Our target is an HTH LytTR-type domain-containing protein from Aliidiomarina, or possibly one domain of it.

Here is its sequence: MFDIHQELFAAKSAPGIVEVIRLSNVSHIKASGNYVDFELLNGHVFHRMTLTRLKEQLPAHFIQVHRSFIINLAHLQRLQSELGRYTECVLTGGKTVPIGKQYRKMLLDLLRIDQSDHVD

And here is the starting nanobody, numbered sequentially along the chain: EVQLVESGGGLVQPGGSLRLSCAASGVTFSSSLMGWFRQAPGKGREFVATHVTYGSDGRTNYADSVKGRFTISRDNAGNSVYLQMNSLRAEDTAVYYCLFLHSPSGSGRPVYAYWGQGTQVTVSS

Predicted starting complex, target first:
Amino acid sequence: MFDIHQELFAAKSAPGIVEVIRLSNVSHIKASGNYVDFELLNGHVFHRMTLTRLKEQLPAHFIQVHRSFIINLAHLQRLQSELGRYTECVLTGGKTVPIGKQYRKMLLDLLRIDQSDHVD
Amino acid sequence: EVQLVESGGGLVQPGGSLRLSCAASGVTFSSSLMGWFRQAPGKGREFVATHVTYGSDGRTNYADSVKGRFTISRDNAGNSVYLQMNSLRAEDTAVYYCLFLHSPSGSGRPVYAYWGQGTQVTVSS
Repeated sequence: MFDIHQELFAAKSAPGIVEVIRLSNVSHIKASGNYVDFELLNGHVFHRMTLTRLKEQLPAHFIQVHRSFIINLAHLQRLQSELGRYTECVLTGGKTVPIGKQYRKMLLDLLRIDQSDHVD
Repeated sequence: EVQLVESGGGLVQPGGSLRLSCAASGVTFSSSLMGWFRQAPGKGREFVATHVTYGSDGRTNYADSVKGRFTISRDNAGNSVYLQMNSLRAEDTAVYYCLFLHSPSGSGRPVYAYWGQGTQVTVSS
């Protein structure tokens, strides 16, 4: 039985070319102009779309952490902290993604991580 | 040394029910986010459900494929999260993993994703 409940995404990777990707294999997504780059466990796939538009189409466990980055919670290993500030997400395979200054509070609120004390 | 232990998996017929449990040890706390993911052979970990507790009501999110059939709940006193799975289908067959996000060194320190070892759910006639 083909599992039709898989989170498949049809990416328009080039004119006239569509690549089907499995979202569970995506660790993060990077924006560059009018394209996004899906980082897979074994490669990359481009898609012509802005990050804002793409975010509306993604499942809830894809979380924007930077104006240019969305991460997949299933691939999150940790949130790095420097001097009490969360600066990076560390993902499967040791890959890192920056947490944007404007996204820190929203991310911690979304994940309900306690922000009451900063250790200096 | 945070450890997560999943239990409650097993073999069940289509249309049946199972209740998964995940107990956290090595901490005394309310976790900020708890959840369930699943992994079928040859696939990556697929989102199932998350539970985030603050205030009087917890916030839950479900994958579209399980919404209306699965219910996540949480026992903060026991540091446990549960997944009630009803109306099970063959496509629900997977190893189910529990997720906790927690900062063992306190606020402002790194937050780690802790994953359990998994419990097998098999839905087969």

Every structure and effect you will hear about comes from computer prediction, and none is confirmed by experiment.

We begin in the binder's CDR3, with S to M at position 103. Under this swap, predicted affinity falls sharply. The serine has no steady contact with the target, yet the methionine mutant cannot be placed reliably. Contacts don't explain this; perhaps the loop needs a small or polar residue here to hold its shape.

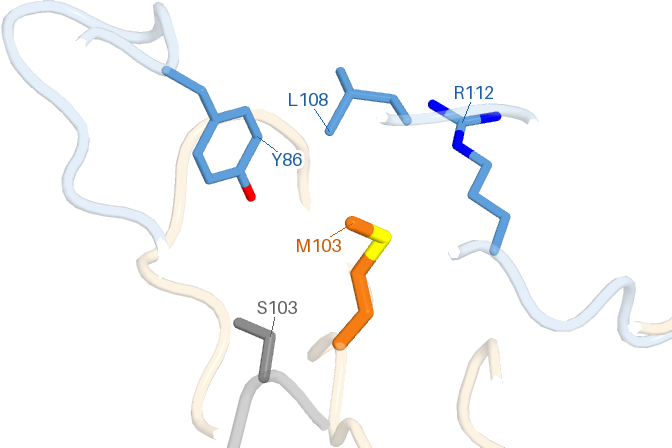
S to M at position 103 near target Y86, L108 and R112, with the old side chain gray, the new one orange and target residues blue. Dashes in these pictures mark polar contacts in a single prediction; the text counts only contacts that most of the models share.

Further along CDR3 comes R to L at position 109. Applied to the starting design, it is predicted to be very detrimental to binding. The arginine hydrogen-bonds to target Y86 through its backbone, which leucine could also do, but no dependable complex emerges. A greasy side chain may simply suit this spot poorly.

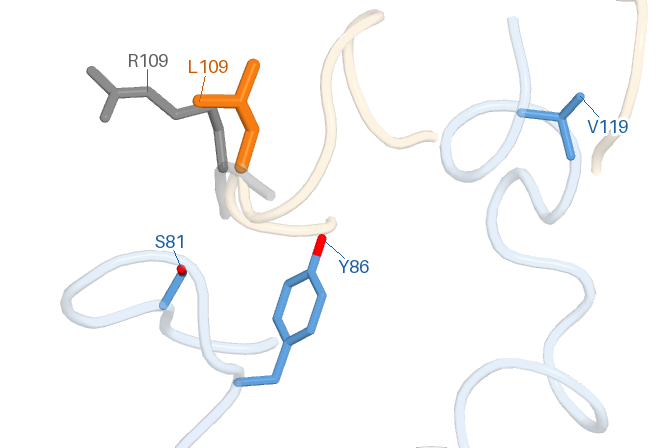
R to L at position 109, with target S81, Y86 and V119.

Now take V to L at position 111, also in CDR3. With it in place, modelled binding is far weaker. The valine pairs backbone to backbone with target L79, on a strand, and nestles against L79, Y86 and I113. With leucine, the binding arrangement becomes uncertain. Valine branches at its beta carbon, which favors an extended backbone, and leucine may give up that advantage.

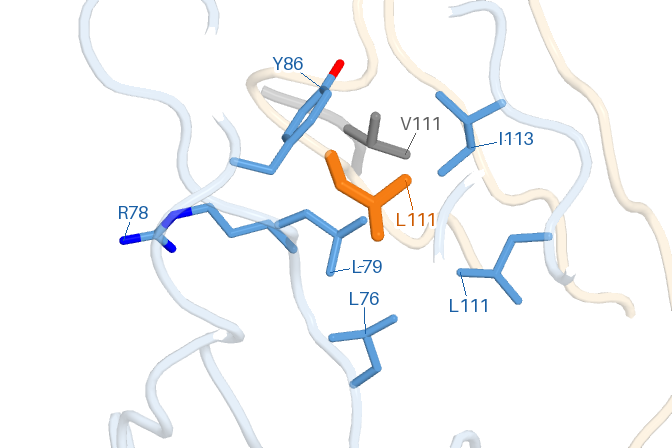
V to L at position 111, overlaid on the working design's pose, with target L79, Y86 and I113.

Our next mutant combines S to G at position 32 in CDR1 with G to D at 108 and A to S at 113 in CDR3. The prediction: much worse. Beforehand, binder S32 touches target R112 and I113, the backbone of G108 hydrogen-bonds to target S81 and Y86, and A113 pairs with the backbone of target Q77. The mutant has no trustworthy placement, and we cannot tell which swap is responsible.

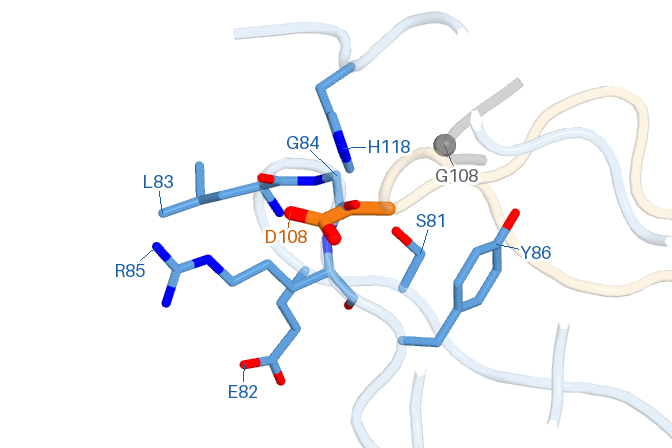
G to D at position 108, overlaid on the working design's pose, with target S81, G84 and Y86.

Consider G to L at position 108, R to Y at 109 and V to Q at 111. Introducing them greatly lowers predicted affinity. The original residues supply backbone hydrogen bonds to target L79, S81 and Y86, and the mutant no longer settles convincingly on the target. Polar glutamine may sit badly in the valine's hydrophobic niche, though the swaps are not separated.

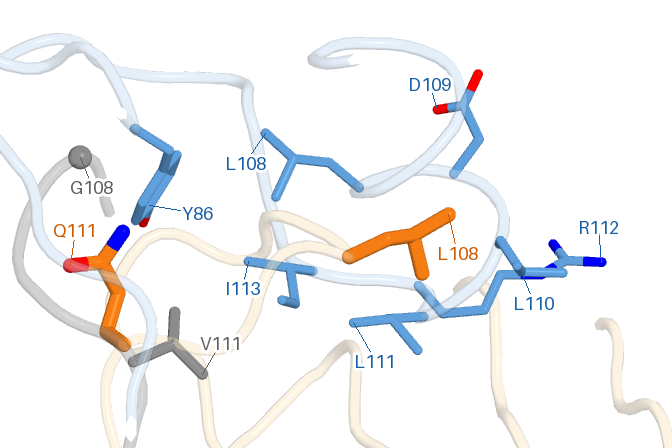
V to Q at position 111 and G to L at 108, overlaid on the working design's pose, with target Y86, L111 and I113.

Next come L to P at position 99, G to A at 108 and P to L at 110, all in CDR3. Under these swaps, computed affinity drops steeply. Binder L99 rests against target L73, while G108 and P110 both meet target S81. No clear binding mode remains. Proline restricts the backbone, so adding it at one site and removing it from another could reshape the loop.

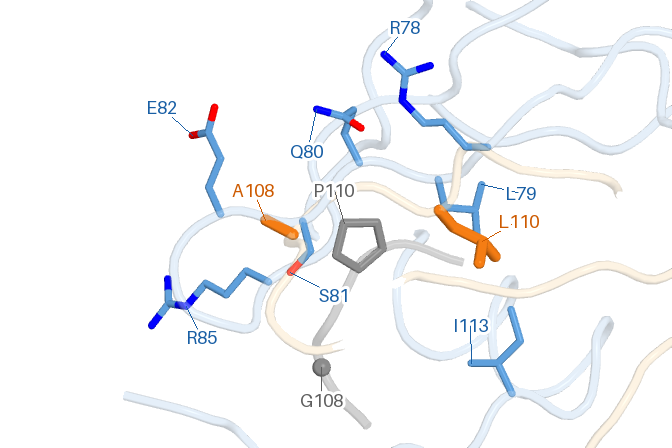
G to A at position 108 and P to L at 110, overlaid on the working design's pose, with target L79, Q80 and S81.

Now we have G to A at position 55 in CDR2, with S to P at 105 and G to S at 108 in CDR3. Together they are predicted to harm binding badly. Of the original residues, only G108 contacts the target steadily, and the mutant's position is left unresolved. All three swaps reduce backbone freedom, which might matter even away from the interface.

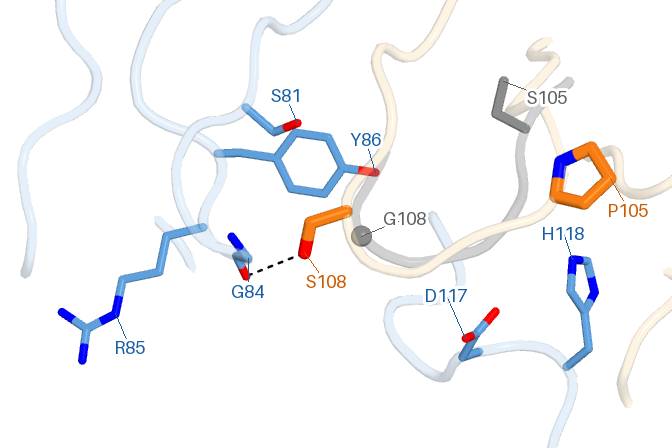
G to S at position 108 and S to P at 105, with target S81, G84 and Y86.

Staying in CDR3, take S to F at position 107, G to L at 108 and Y to V at 112. With these in place, predicted binding is weaker than for the working design, still our starting sequence. Binder F107 trades the serine's hydrogen bond to the backbone of target D114 for contact with D117 and H118. Binder L108 keeps the backbone bond to target S81 and lies against G84, R85 and Y86, but no longer hydrogen-bonds to Y86.

Meanwhile, binder V112 only grazes target Q77 and R78, whereas the tyrosine leaned on R78, and binder L33 loses target L111. The new contacts apparently don't repay these losses. Notice, though, that a complex can be modelled without glycine at 108.

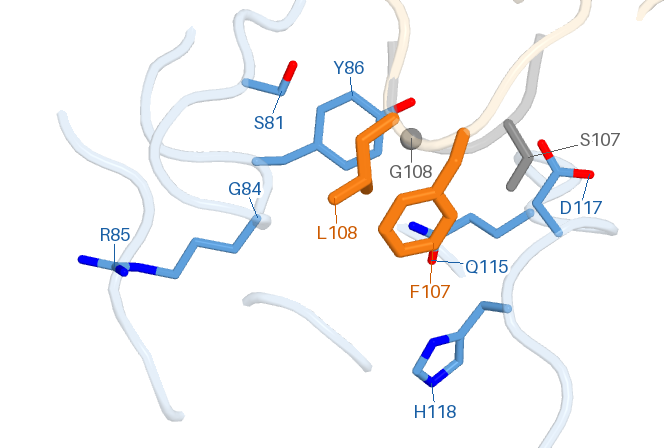
G to L at position 108 and S to F at 107, with target S81, Y86, D117 and H118.

Then we come to S to G at position 32, S to G at 107 and R to T at 109. The prediction: better. Binder G32 now makes a backbone-to-backbone hydrogen bond with target R112, in a loop, where the serine simply touched R112 and I113. G107 gives up the bond to target D114 and only brushes D114 and Y86. T109 preserves the backbone bond to target Y86, and binder L101 gains contact with target L76.

Smaller side chains may let the loops seat more closely, but no single swap can take the credit. We do see that arginine is dispensable at 109, and that G32, also present in an earlier losing mutant, can be accommodated. This becomes the working design, with all three swaps carried forward.

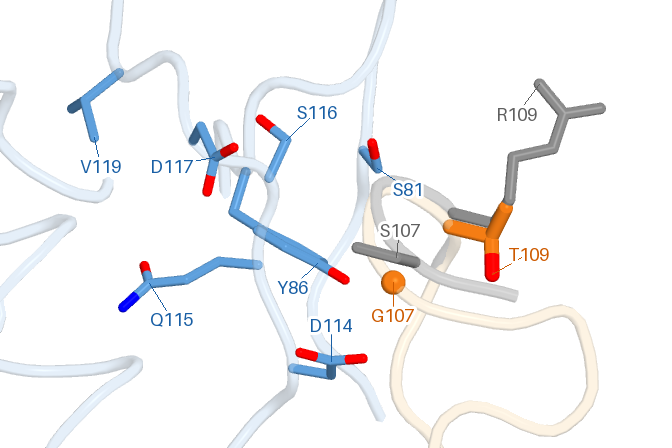
S to G at position 107 and R to T at 109, with target S81, Y86 and D114.

On that background, we try V to W at position 111. Introducing it cuts predicted affinity heavily. Valine's fit against target L79, Y86 and I113 gives way to an ill-defined complex. Tryptophan is probably too bulky to sit there while the backbone stays paired with L79.

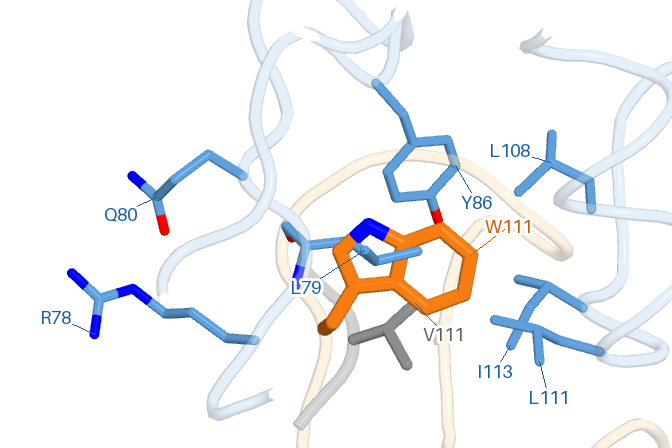
V to W at position 111, overlaid on the working design's pose, with target L79, Y86 and I113.

Next door is P to L at position 110, this time alone. Under this swap, expected affinity plunges. The proline lies against target S81, and with leucine the binder finds no reliable seat. The ring may hold the backbone in shape between T109 and V111, both of which hydrogen-bond to the target.

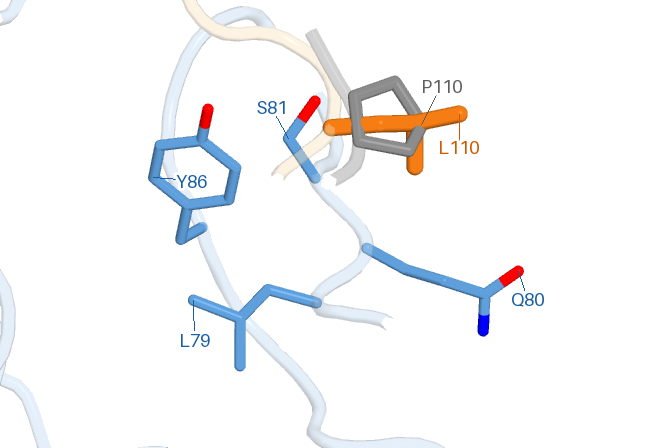
P to L at position 110, with target L79, Q80, S81 and Y86.

Toward the base of CDR3, we have L to S at position 101. Applied to the working design, it is predicted to be strongly detrimental. The leucine sits against target L76 and L111, and the serine mutant cannot be positioned with confidence. A small polar side chain would likely leave that hydrophobic patch poorly covered.

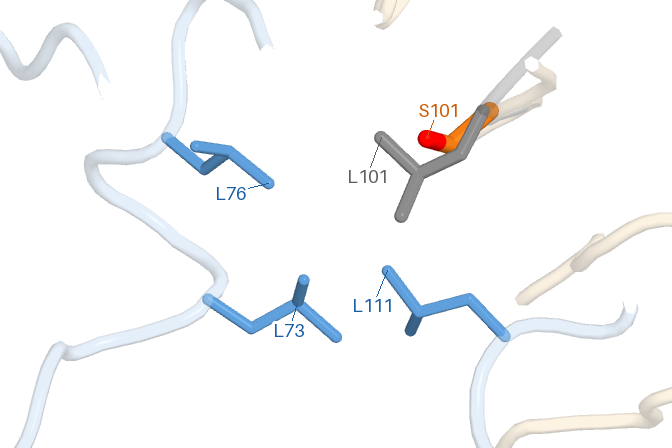
L to S at position 101, overlaid on the working design's pose, with target L73, L76 and L111.

What about L to M at position 101? With methionine in place, modelled binding is far weaker than for the working design. Again the contacts with target L76 and L111 give way to an uncertain arrangement. Methionine is hydrophobic and similar in size, so the patch seems to want leucine's branched shape as well as its greasiness.

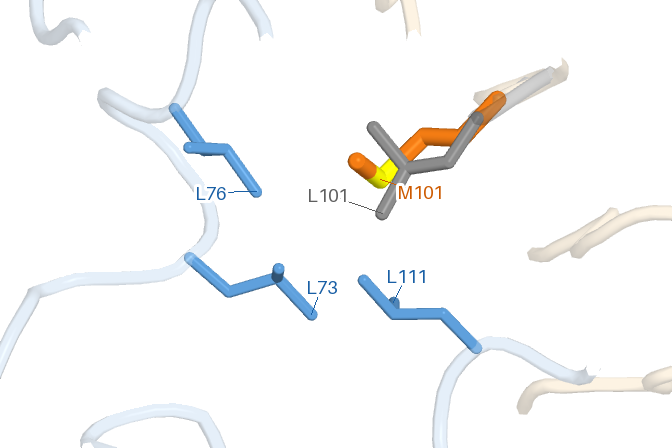
L to M at position 101, with target L73, L76 and L111.

We return to the strand pairing with V to I at position 111. The prediction: about the same. Isoleucine keeps the backbone pairing with target L79 and the contacts with L79, Y86 and I113. Like valine, and unlike leucine, tryptophan or glutamine, it is beta-branched, which suggests that this shape is what counts. The working design keeps valine.

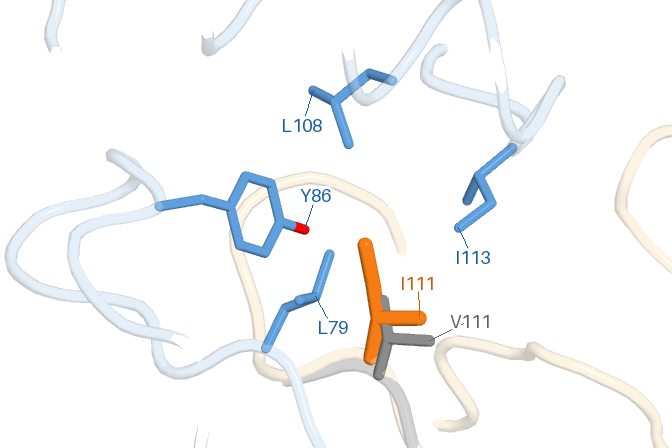
V to I at position 111, with target L79, Y86 and I113.

Over in CDR2, take V to Y at position 52. Introducing it lowers predicted affinity. The valine contacts target L111 and R112; the tyrosine keeps R112 and reaches D109 and L110, but loses L111. Binder L33 and L99 also both lose target L73. The large ring may be nudging the binder off that helix residue, so valine stays.

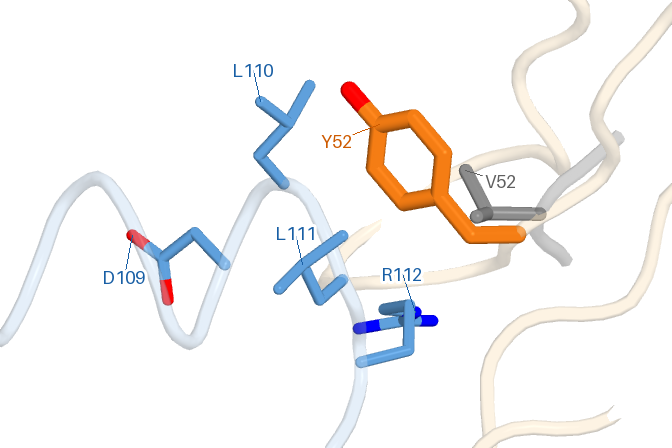
V to Y at position 52, with target D109, L110, L111 and R112.

Nearby in CDR2 is Y to K at position 54. Under this swap, predicted affinity rises. Both side chains lie against target R112, so the contacts don't explain the gain, and a lysine beside an arginine is hardly an obvious choice. Its charge might suit the acidic target residues D109 and D114, but no salt bridge is seen. The lysine is carried forward.

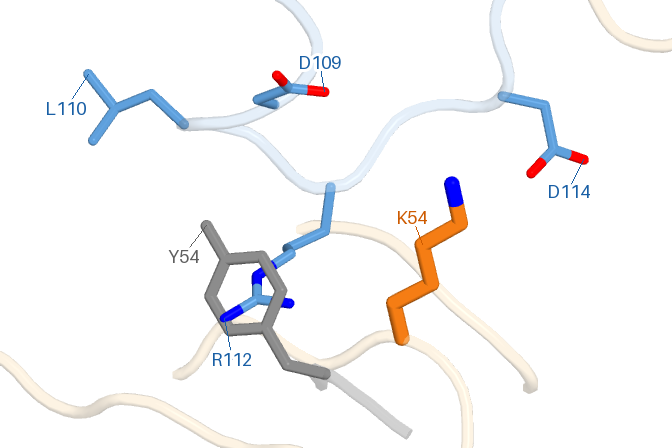
Y to K at position 54, with target D109, L110, R112 and D114.

That gives us the best design overall, carrying G32, K54, G107 and T109. It is predicted to bind far better than the start, with moderate confidence in the modelled interface.

Here is its sequence: EVQLVESGGGLVQPGGSLRLSCAASGVTFSSGLMGWFRQAPGKGREFVATHVTKGSDGRTNYADSVKGRFTISRDNAGNSVYLQMNSLRAEDTAVYYCLFLHSPSGGGTPVYAYWGQGTQVTVSS

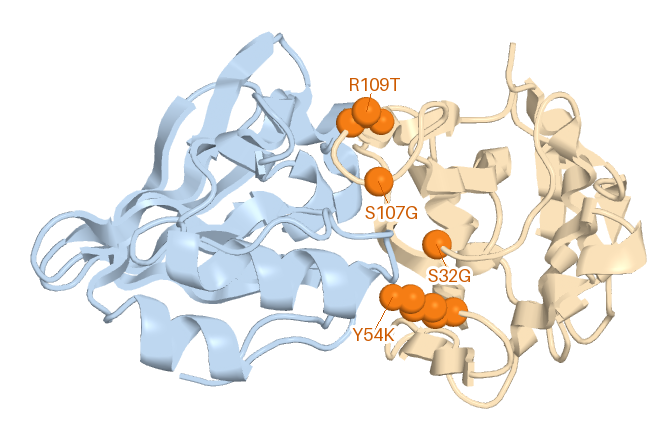
The whole final complex, with the target pale blue, the binder pale orange and side chains that differ from the start as orange spheres.

So what does this target want? The predictions favor a CDR3 that lies along its strand, with binder V111 and A113 pairing with target L79 and Q77, and the backbone at 108 and 109 bonding to S81 and Y86. They favor valine or isoleucine at binder position 111, proline at 110, and leucine at 101 against target L76 and L111. Around target R112, they favor compact valine at binder 52 and lysine at 54. Glycines at 32 and 107 with threonine at 109 are favored as a set.

Binder L33 and L99 cover target L73, Y112 meets R78, and framework F37, F47 and W115 rest on A74 and H61, though none of these was varied alone. Nor does any mutant test relieving the like charges between binder K43, E46 and R59 and target R22, E7 and R112, respectively.

The predictions argue against leucine or tryptophan at binder 111, leucine at 109 or 110, serine or methionine at 101, methionine at 103 and tyrosine at 52. Every mutant that replaces G108 also fares worse, always alongside other swaps, so glycine is the cautious choice there. Above all, they favor preserving the backbone pairing and matching side-chain shape closely, since even a conservative swap can lose the modelled fit.